Designing a minibinder against a bacterial DUF4258 protein

Let's begin with a methionine. It sits on a loop of our target, a bacterial DUF4258 domain-containing protein, in a site that also takes in helix and strand. Facing it is a helical minibinder of 72 residues.

Here is the target: MTEVEKFLDDIRSAALKKIIYTQHALDEMNTVEEMISKNEIKQVIFKGEIVEDYPEDKRGHSCLMFGISDKNRPVHVVCSPKKEHLWIITTYIPSKDKWKYDFKTRK

And here is the starting binder: VEYFLSDDELERLANALKDSEEYDSFHQAMYLFRRARAYLENGDGDPEFYRRVYRNTQEILEDFREDLLRAQ

Predicted starting complex, target first:
């Protein structure tokens, strides 16, 4: 099992216990431009993939995940697993100005 | 369904969570939920937008239902 696969297992295990959103993540999820649902967050966590790793994040080891939601759109989720829950640090609809067409590689 | 999260229930939940690391998350979700509810009740702003915020935050607050049951 690779380091990435192990970290993904940690993320998914934490999410199954509880998902907690930062104030910033909640604000982003409830904008007219984004309106990202709890279900879309879960789809990225459980069906998406890790596209960037942030082991030095001062908020704890975090990563950027990517997936296509049931609203047929790319969603990015920055999250950090803890023992009893998964923190959603931020989420957004990635911009084609900043991401290549796969939404996994920065321009 | 939408009256399940009455002000009394939200206040009981706030008291149960006030010393937890989850409190700031809960409080923000409650704030957005109450604000959307107020806008819809008063007929202010874009009702389609606030209906979406209301439902979205209601679904997030449902994750705290077990905490509400323990607070009773």
């Amino acid at each position: 099992m690779t380091e990435v696969e192990k970290f993904l297992d940690d993320i998914r295990s934490a999410a199954l216990k509880k998902i907690i959103y930062t104030q910033h993540a909640l604000d982003e999820m409830n904008t007219v431009e984004e309106m990202i649902s709890k279900n879309e967050i879960k789809q990225v966590i459980f069906k998406g993939e890790i596209v960037e790793d942030y082991p030095e994040d001062k908020r704890g080891h975090s990563c950027l995940m990517f997936g296509i939601s049931d609203k047929n759109r790319p969603v990015h989720v920055v999250c950090s697993p803890k023992k009893e829950h998964l923190w959603i640090i931020t989420t957004y609809i990635p911009s084609k100005d900043k991401w290549k067409y796969d939404f996994k590689t920065r321009k | 369904v939408e009256y399940f999260l009455s002000d009394d229930e939200l206040e009981r939940l706030a008291n149960a969570l006030k010393d937890s690391e989850e409190y700031d998350s809960f409080h923000q979700a409650m704030y957005l939920f109450r604000r959307a509810r107020a806008y819809l009740e008063n007929g202010d702003g874009d009702p389609e937008f606030y209906r979406r915020v209301y439902r979205n935050t209601q679904e997030i607050l449902e994750d705290f239902r077990e905490d509400l049951l323990r607070a009773q």

Every structure and verdict here comes from computed predictions of the interface, with no affinity measured. Each round alters the best binder so far, which I'll call the template. The residues we change are always the binder's, and the partners they touch are the target's.

Round 1. We start with valine in place of Ser25 and glutamine in place of Asp63. The serine, on helix 2, hydrogen-bonds to the target's Tyr21 backbone; the aspartate, on helix 3, forms a salt bridge with Lys38. Carrying both changes, the binder is predicted to attach far less firmly. Its pose shifts, Val25 grazes Leu16, and Gln63 has no steady partner. Either lost polar link could be responsible.

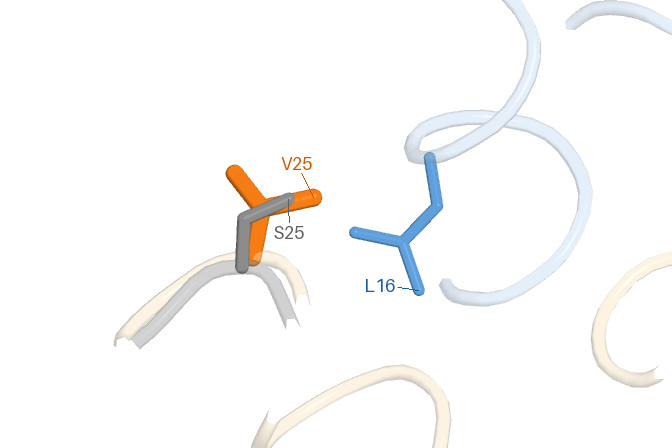
Valine in place of Ser25 near target Leu16, with the old binder laid onto the new pose (old side chain gray, new orange, target residues blue). Dashes in these pictures mark polar contacts in a single prediction; only those that persist from model to model count as bonds in the text.

Round 2. Next come alanine in place of Val53, which rests against Asn30 and Met35, and proline in place of Asp63, the partner of Lys38. With these, the binder likely ranks far below the template. Both new residues only brush those partners, and the binder's Phe64 leaves Lys18. Proline may also distort helix 3.

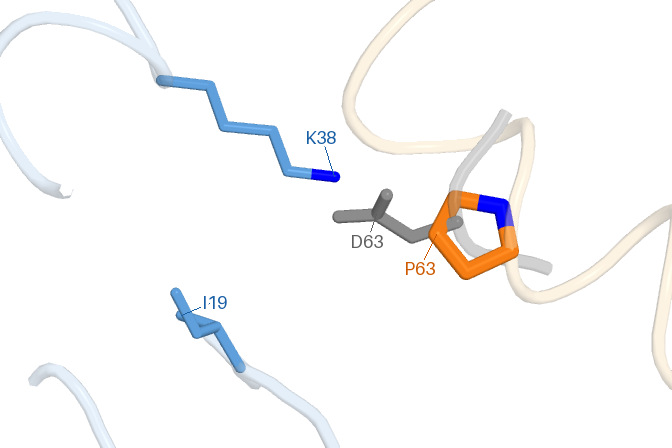
Proline in place of Asp63, with target Ile19 and Lys38.

Round 3. Now take arginine in place of Gln28 and aspartate in place of Glu59. Gln28 lies against Gln23 and Leu26 and hydrogen-bonds to Asp27; Glu59 has a backbone hydrogen bond with Lys38. The pair seems to help predicted binding, and gives us a new template. Arg28 makes a salt bridge with Asp27, while Asp59 keeps its bond and settles against Lys38. The binder's Asn56 gains a bond to the Met29 backbone, though Phe64's packing and Asp67's salt bridge with Lys18 lapse. Charge pairing may contribute, but neither change is tested alone.

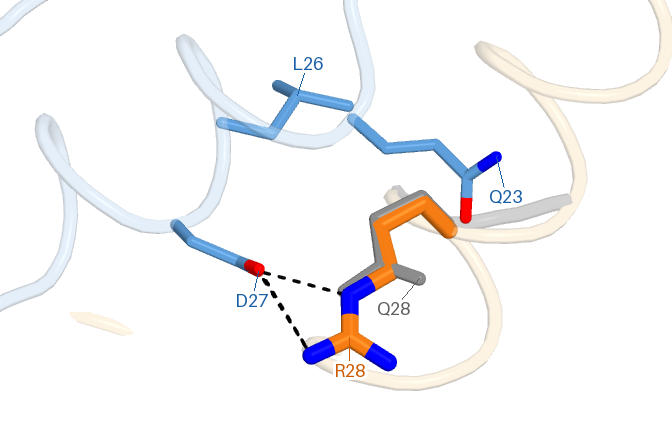
Arginine in place of Gln28, with target Gln23, Leu26 and Asp27.

Round 4. We put alanine in place of Asp24, glutamine in place of Arg28, arginine in place of Met30 and lysine in place of Arg52. Asp24 touches Gln23, Arg28 pairs with Asp27, Arg52 touches Met35, and Met30 has no regular partner. The modelled grip stays about as it was, and we keep the template. Packing survives, and position 28 returns to a hydrogen bond, so its salt bridge looks dispensable here.

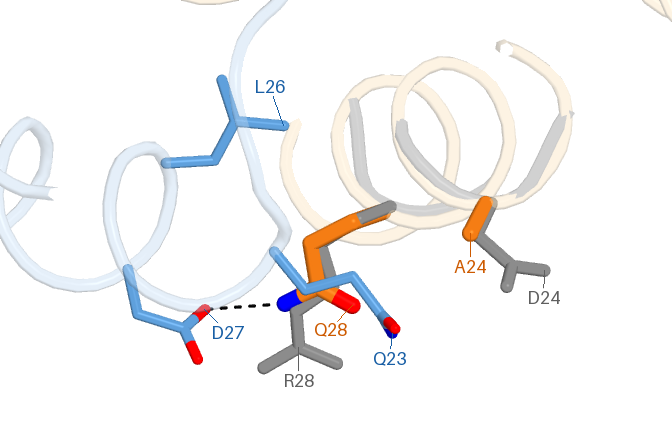
Glutamine in place of Arg28 and alanine in place of Asp24, with target Gln23, Leu26 and Asp27.

Round 5. Consider tyrosine in place of Asn56, with glutamine in place of Asp63. Asn56 hydrogen-bonds to Asn30 and the backbones of Met29 and Ile36; Asp63 pairs with Lys38. These substitutions sharply reduce predicted affinity. No reliable bound arrangement emerges. A large ring may not fit where the small amide does, though the lost charge could matter too.

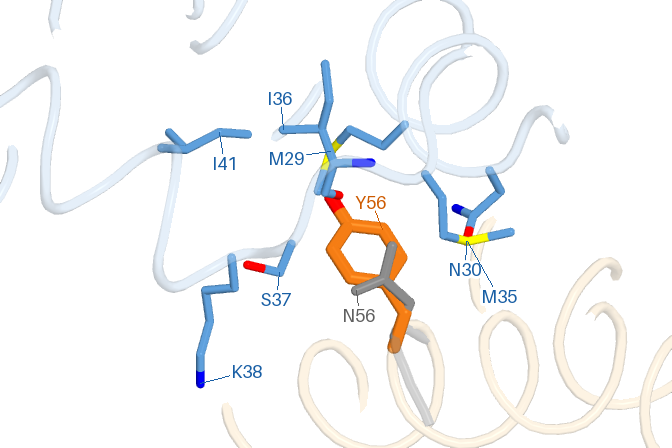
Tyrosine in place of Asn56, laid onto the template's pose, near target Met29, Asn30 and Ile36.

Round 6. Here we have aspartate in place of Glu21, a loop residue touching His85, and methionine in place of Ile60, which meets Tyr21. Carrying these, the binder is expected to attach much less firmly. It cannot be placed with confidence, and the contacts don't explain why such mild changes cost so much.

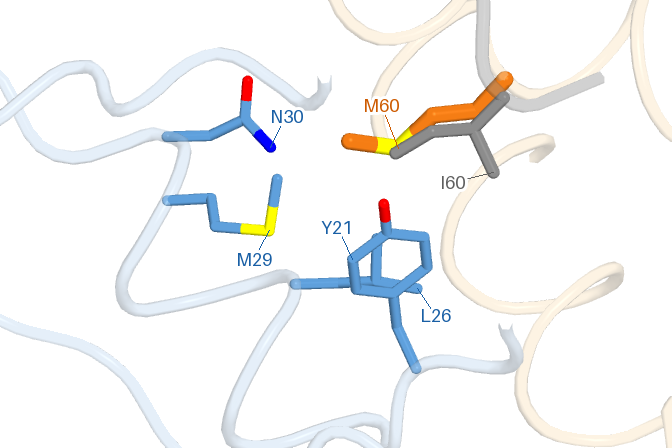
Methionine in place of Ile60, with target Tyr21, Leu26, Met29 and Asn30.

Round 7. Try glycine in place of Phe49, which covers Thr31, Val32 and Met35, and tyrosine in place of Asn56, the partner of Asn30. The binder likely ranks far below the template. Its position is uncertain. Glycine removes packing and can weaken a helix, but the tyrosine, shared with round 5, is also a suspect.

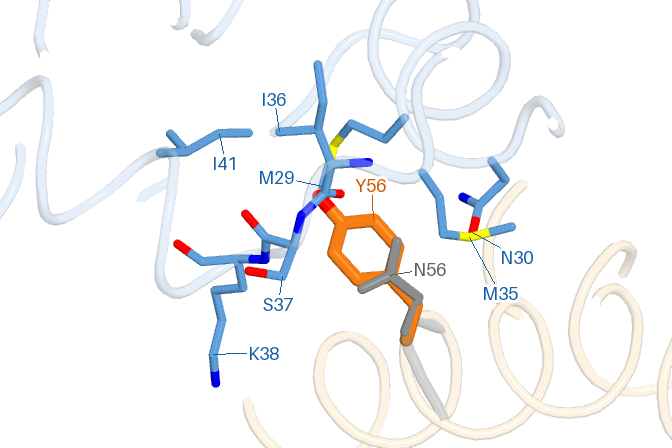
Tyrosine in place of Asn56, overlaid on the template's pose, near target Asn30, Met35 and Ile36.

Round 8. This round brings threonine in place of Asp24, glutamine in place of Ala29, aspartate in place of Asn56 and glutamine in place of Asp67. The originals touch Gln23, Leu26 (faintly), Asn30 and Lys18, respectively. The set seems to hurt predicted binding badly, leaving no trustworthy pose. One possible reason is that aspartate, though shaped like asparagine, cannot donate hydrogen bonds from its charged side chain.

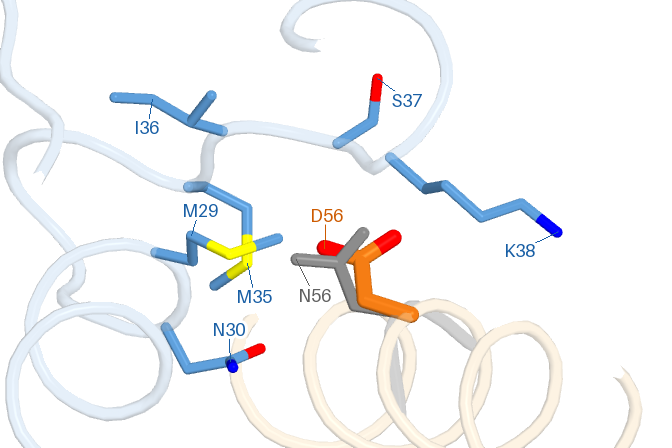
Aspartate in place of Asn56, laid onto the template's pose, near target Met29, Asn30 and Ile36.

Round 9. We put tryptophan in place of Ser25, asparagine in place of Arg28, histidine in place of Ala29 and tyrosine in place of Ile60. Ser25 and Ile60 meet Tyr21, Arg28 pairs with Asp27, and Ala29 skims Leu26. The computed grip loosens greatly, and no convincing complex forms. Three larger rings may crowd this surface.

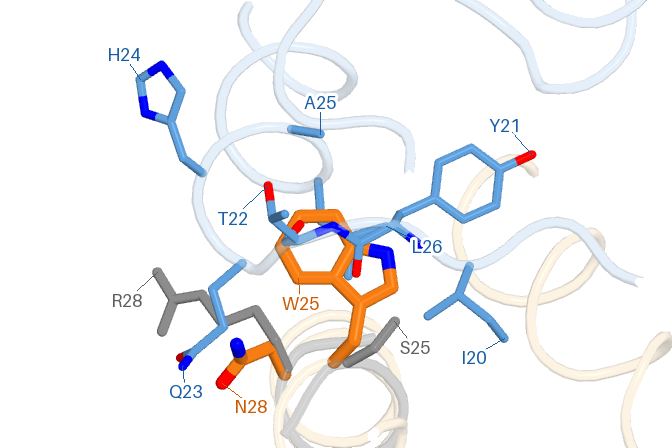
Tryptophan in place of Ser25 and asparagine in place of Arg28, overlaid on the template's pose, along target Ile20 to Leu26.

Round 10. Now it's valine in place of Ser25, histidine in place of Leu32, and tryptophan in place of both Arg52 and Asp59. Their partners are Tyr21, Leu26, Met35 and Lys38, in that order. The substitutions greatly reduce modelled affinity. Yet contacts abound: Val25 meets Ile20, Tyr21 and Trp87, His32 bonds to Asp27, Trp52 spreads over the Met35 loop, and Trp59 retains Lys38. Perhaps these cannot replace the serine's backbone bond or the leucine's packing.

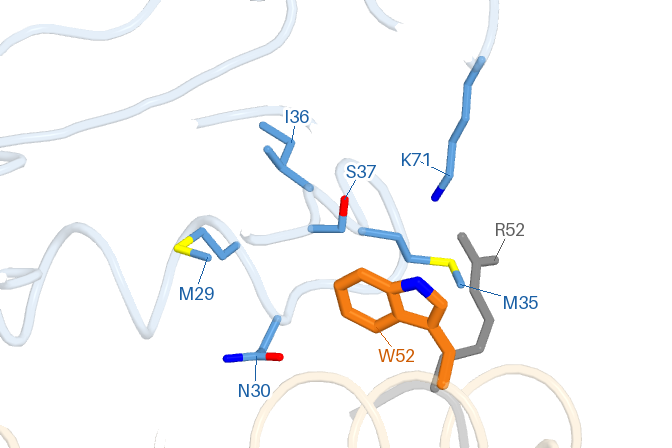
Tryptophan in place of Arg52, with target Met29, Asn30, Met35, Ile36 and Ser37.

Round 11. Take phenylalanine in place of Leu5, leucine in place of Ala29, and alanine in place of both Pro47 and Gln58. Only Ala29 reaches the target, just grazing Leu26. Carrying these, the binder is predicted to attach more firmly, and all four enter the template. Leu29 now sits against Leu26, and the binder's Phe64 and Asp67 regain their packing and salt bridge with Lys18. Better hydrophobic contact is a plausible reason, though the other changes may contribute.

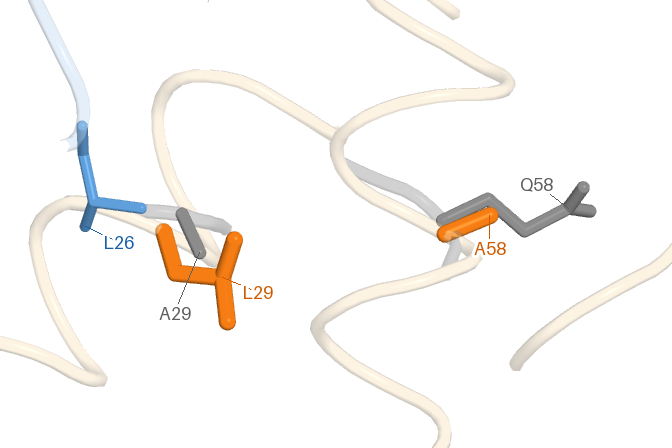
Leucine in place of Ala29 and alanine in place of Gln58, with target Leu26.

Round 12. Along helix 3 we put leucine in place of Val53, threonine in place of Asn56, tyrosine in place of Asp59 and glutamine in place of Asp67. The first two originals meet Asn30, the others Lys38 and Lys18. This binder likely ranks far below the template. With no dependable pose, we can only suspect a poor fit around the target's Asn30, or the lost charges.

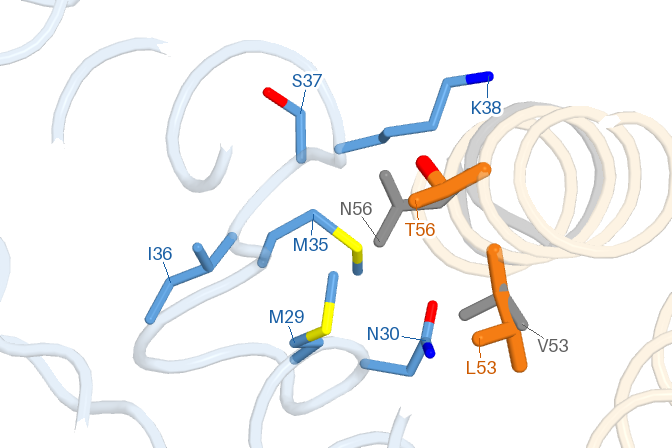
Threonine in place of Asn56 and leucine in place of Val53, laid onto the template's pose, near target Asn30 and Met35.

Round 13. What about histidine in place of Phe49 and alanine in place of Arg52? Both originals lean on the Met35 loop, the arginine near the like-charged Lys71. The pair seems to matter little for predicted binding, so the template stays. His49 touches only Val32, and Ala52 still reaches Met35. Relief of repulsion might offset the lost packing.

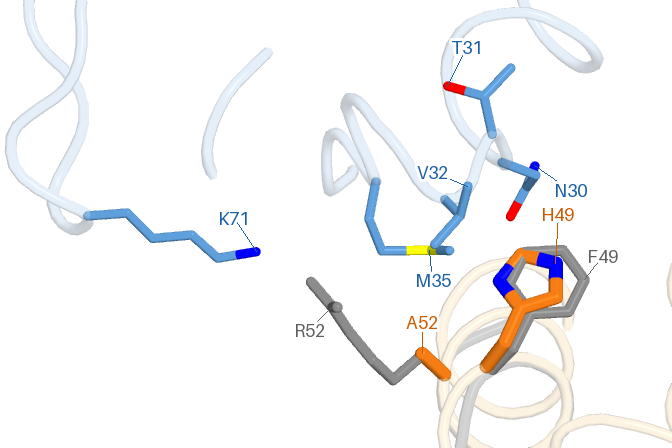
Histidine in place of Phe49 and alanine in place of Arg52, with target Val32, Met35 and Lys71.

Round 14. We introduce alanine in place of Ser25, methionine in place of Leu32, serine in place of Asn56 and tyrosine in place of Phe64. Their respective partners include Tyr21, Leu26, Asn30 and Lys18. The predicted grip loosens. Met32 and Tyr64 keep those partners, but Ala25 trades a hydrogen bond for contact with Trp87, Ser56 bonds only to Asn30, and the binder's Val53 loses its packing. Those losses together may explain it.

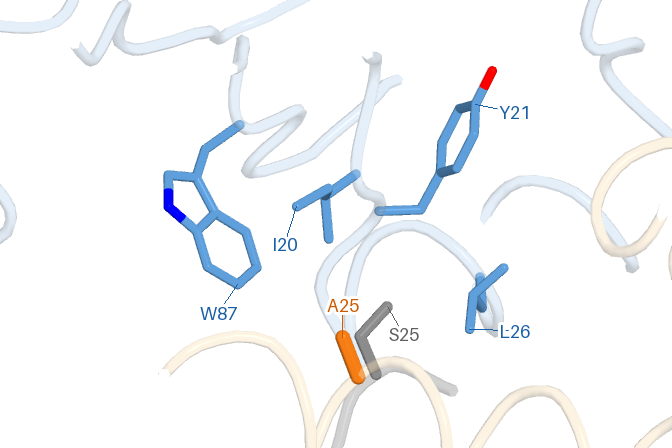
Alanine in place of Ser25, with target Ile20, Tyr21, Leu26 and Trp87.

Round 15. Next are arginine in place of Glu22, methionine in place of Arg28, glycine in place of Asn56 and glutamate in place of Asp67. Both original acids pair with Lys18, Arg28 with Asp27, and Asn56 with Asn30. The substitutions cut predicted affinity steeply, and the binder's placement is unresolved. Glycine removes the amide, and Arg22 may repel Lys18.

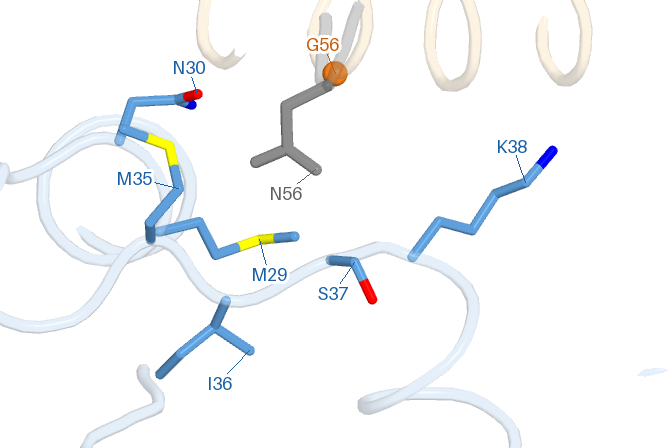
Glycine in place of Asn56, overlaid on the template's pose, near target Met29, Asn30 and Ile36.

Round 16. Consider methionine in place of Arg34, on helix 2, and glutamate in place of Leu69, on helix 3. Neither original consistently touches the target. Carrying these, the binder is expected to attach about as firmly, and the template stands. The replacements also find no partner, which is probably why.

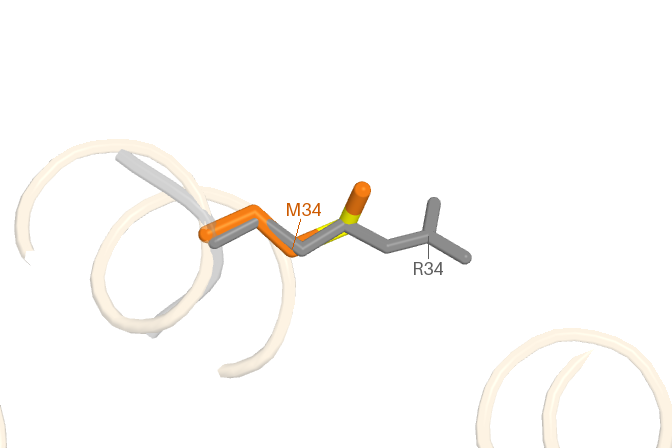
Methionine in place of Arg34, with no target residue near enough to draw.

Round 17. We try tyrosine in place of Arg28, methionine in place of Leu29, tryptophan in place of Arg52 and leucine in place of Ile60. Their respective partners include Asp27, Leu26, Met35 and Tyr21. The binder likely ranks alongside the template, which we keep. Each partner is retained, with Tyr28 hydrogen-bonding to Asp27 and Trp52 covering more of the loop. The binder's Asn56 loses its backbone bonds, so added packing may compensate.

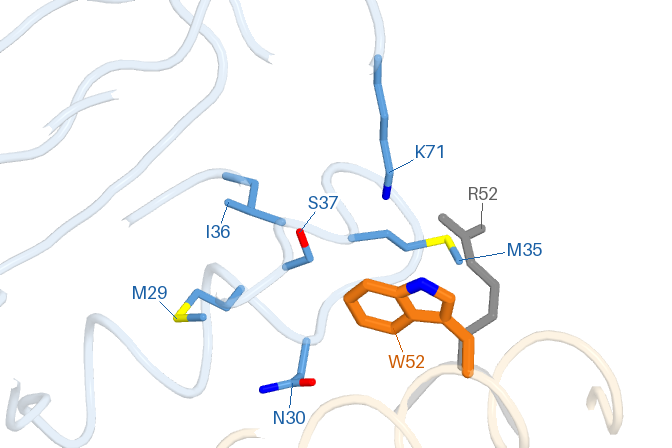
Tryptophan in place of Arg52, with target Asn30, Met35, Ile36 and Ser37.

The best design, then, carries the changes of rounds 3 and 11, and is predicted to bind better than the start: VEYFFSDDELERLANALKDSEEYDSFHRLMYLFRRARAYLENGDGDAEFYRRVYRNTADILEDFREDLLRAQ

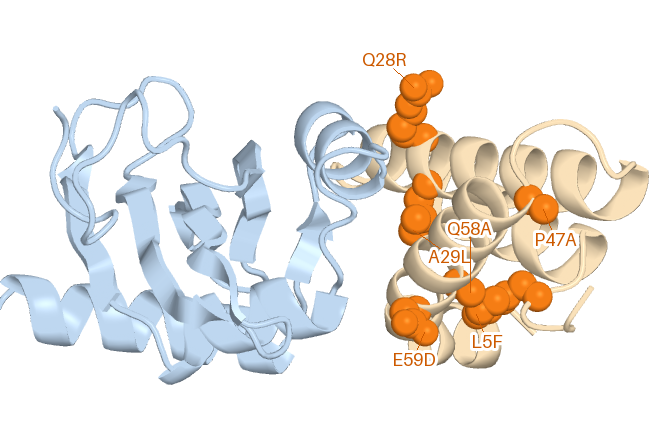
The whole final complex, target pale blue and binder pale orange, with side chains that differ from the start as orange spheres.

So what does this target want? Changes always come in groups here, so the answer is an inference. The predictions favor compact polar side chains at two binder positions: Ser25 against the target's Tyr21 backbone, and Asn56 beside its Asn30. They also favor acids at binder positions 22, 63 and 67, facing the target's Lys18 and Lys38, and aliphatic side chains at 29, 32, 53 and 60, covering its Leu26, Met35 and Tyr21.

Binder position 28 accepts arginine, glutamine or tyrosine, each able to bond to the target's Asp27, and positions 49 and 52 allow some latitude. The predictions disfavor designs that replace the binder's Ser25, Asn56 or Asp63, and adding bulky side chains does not rescue them.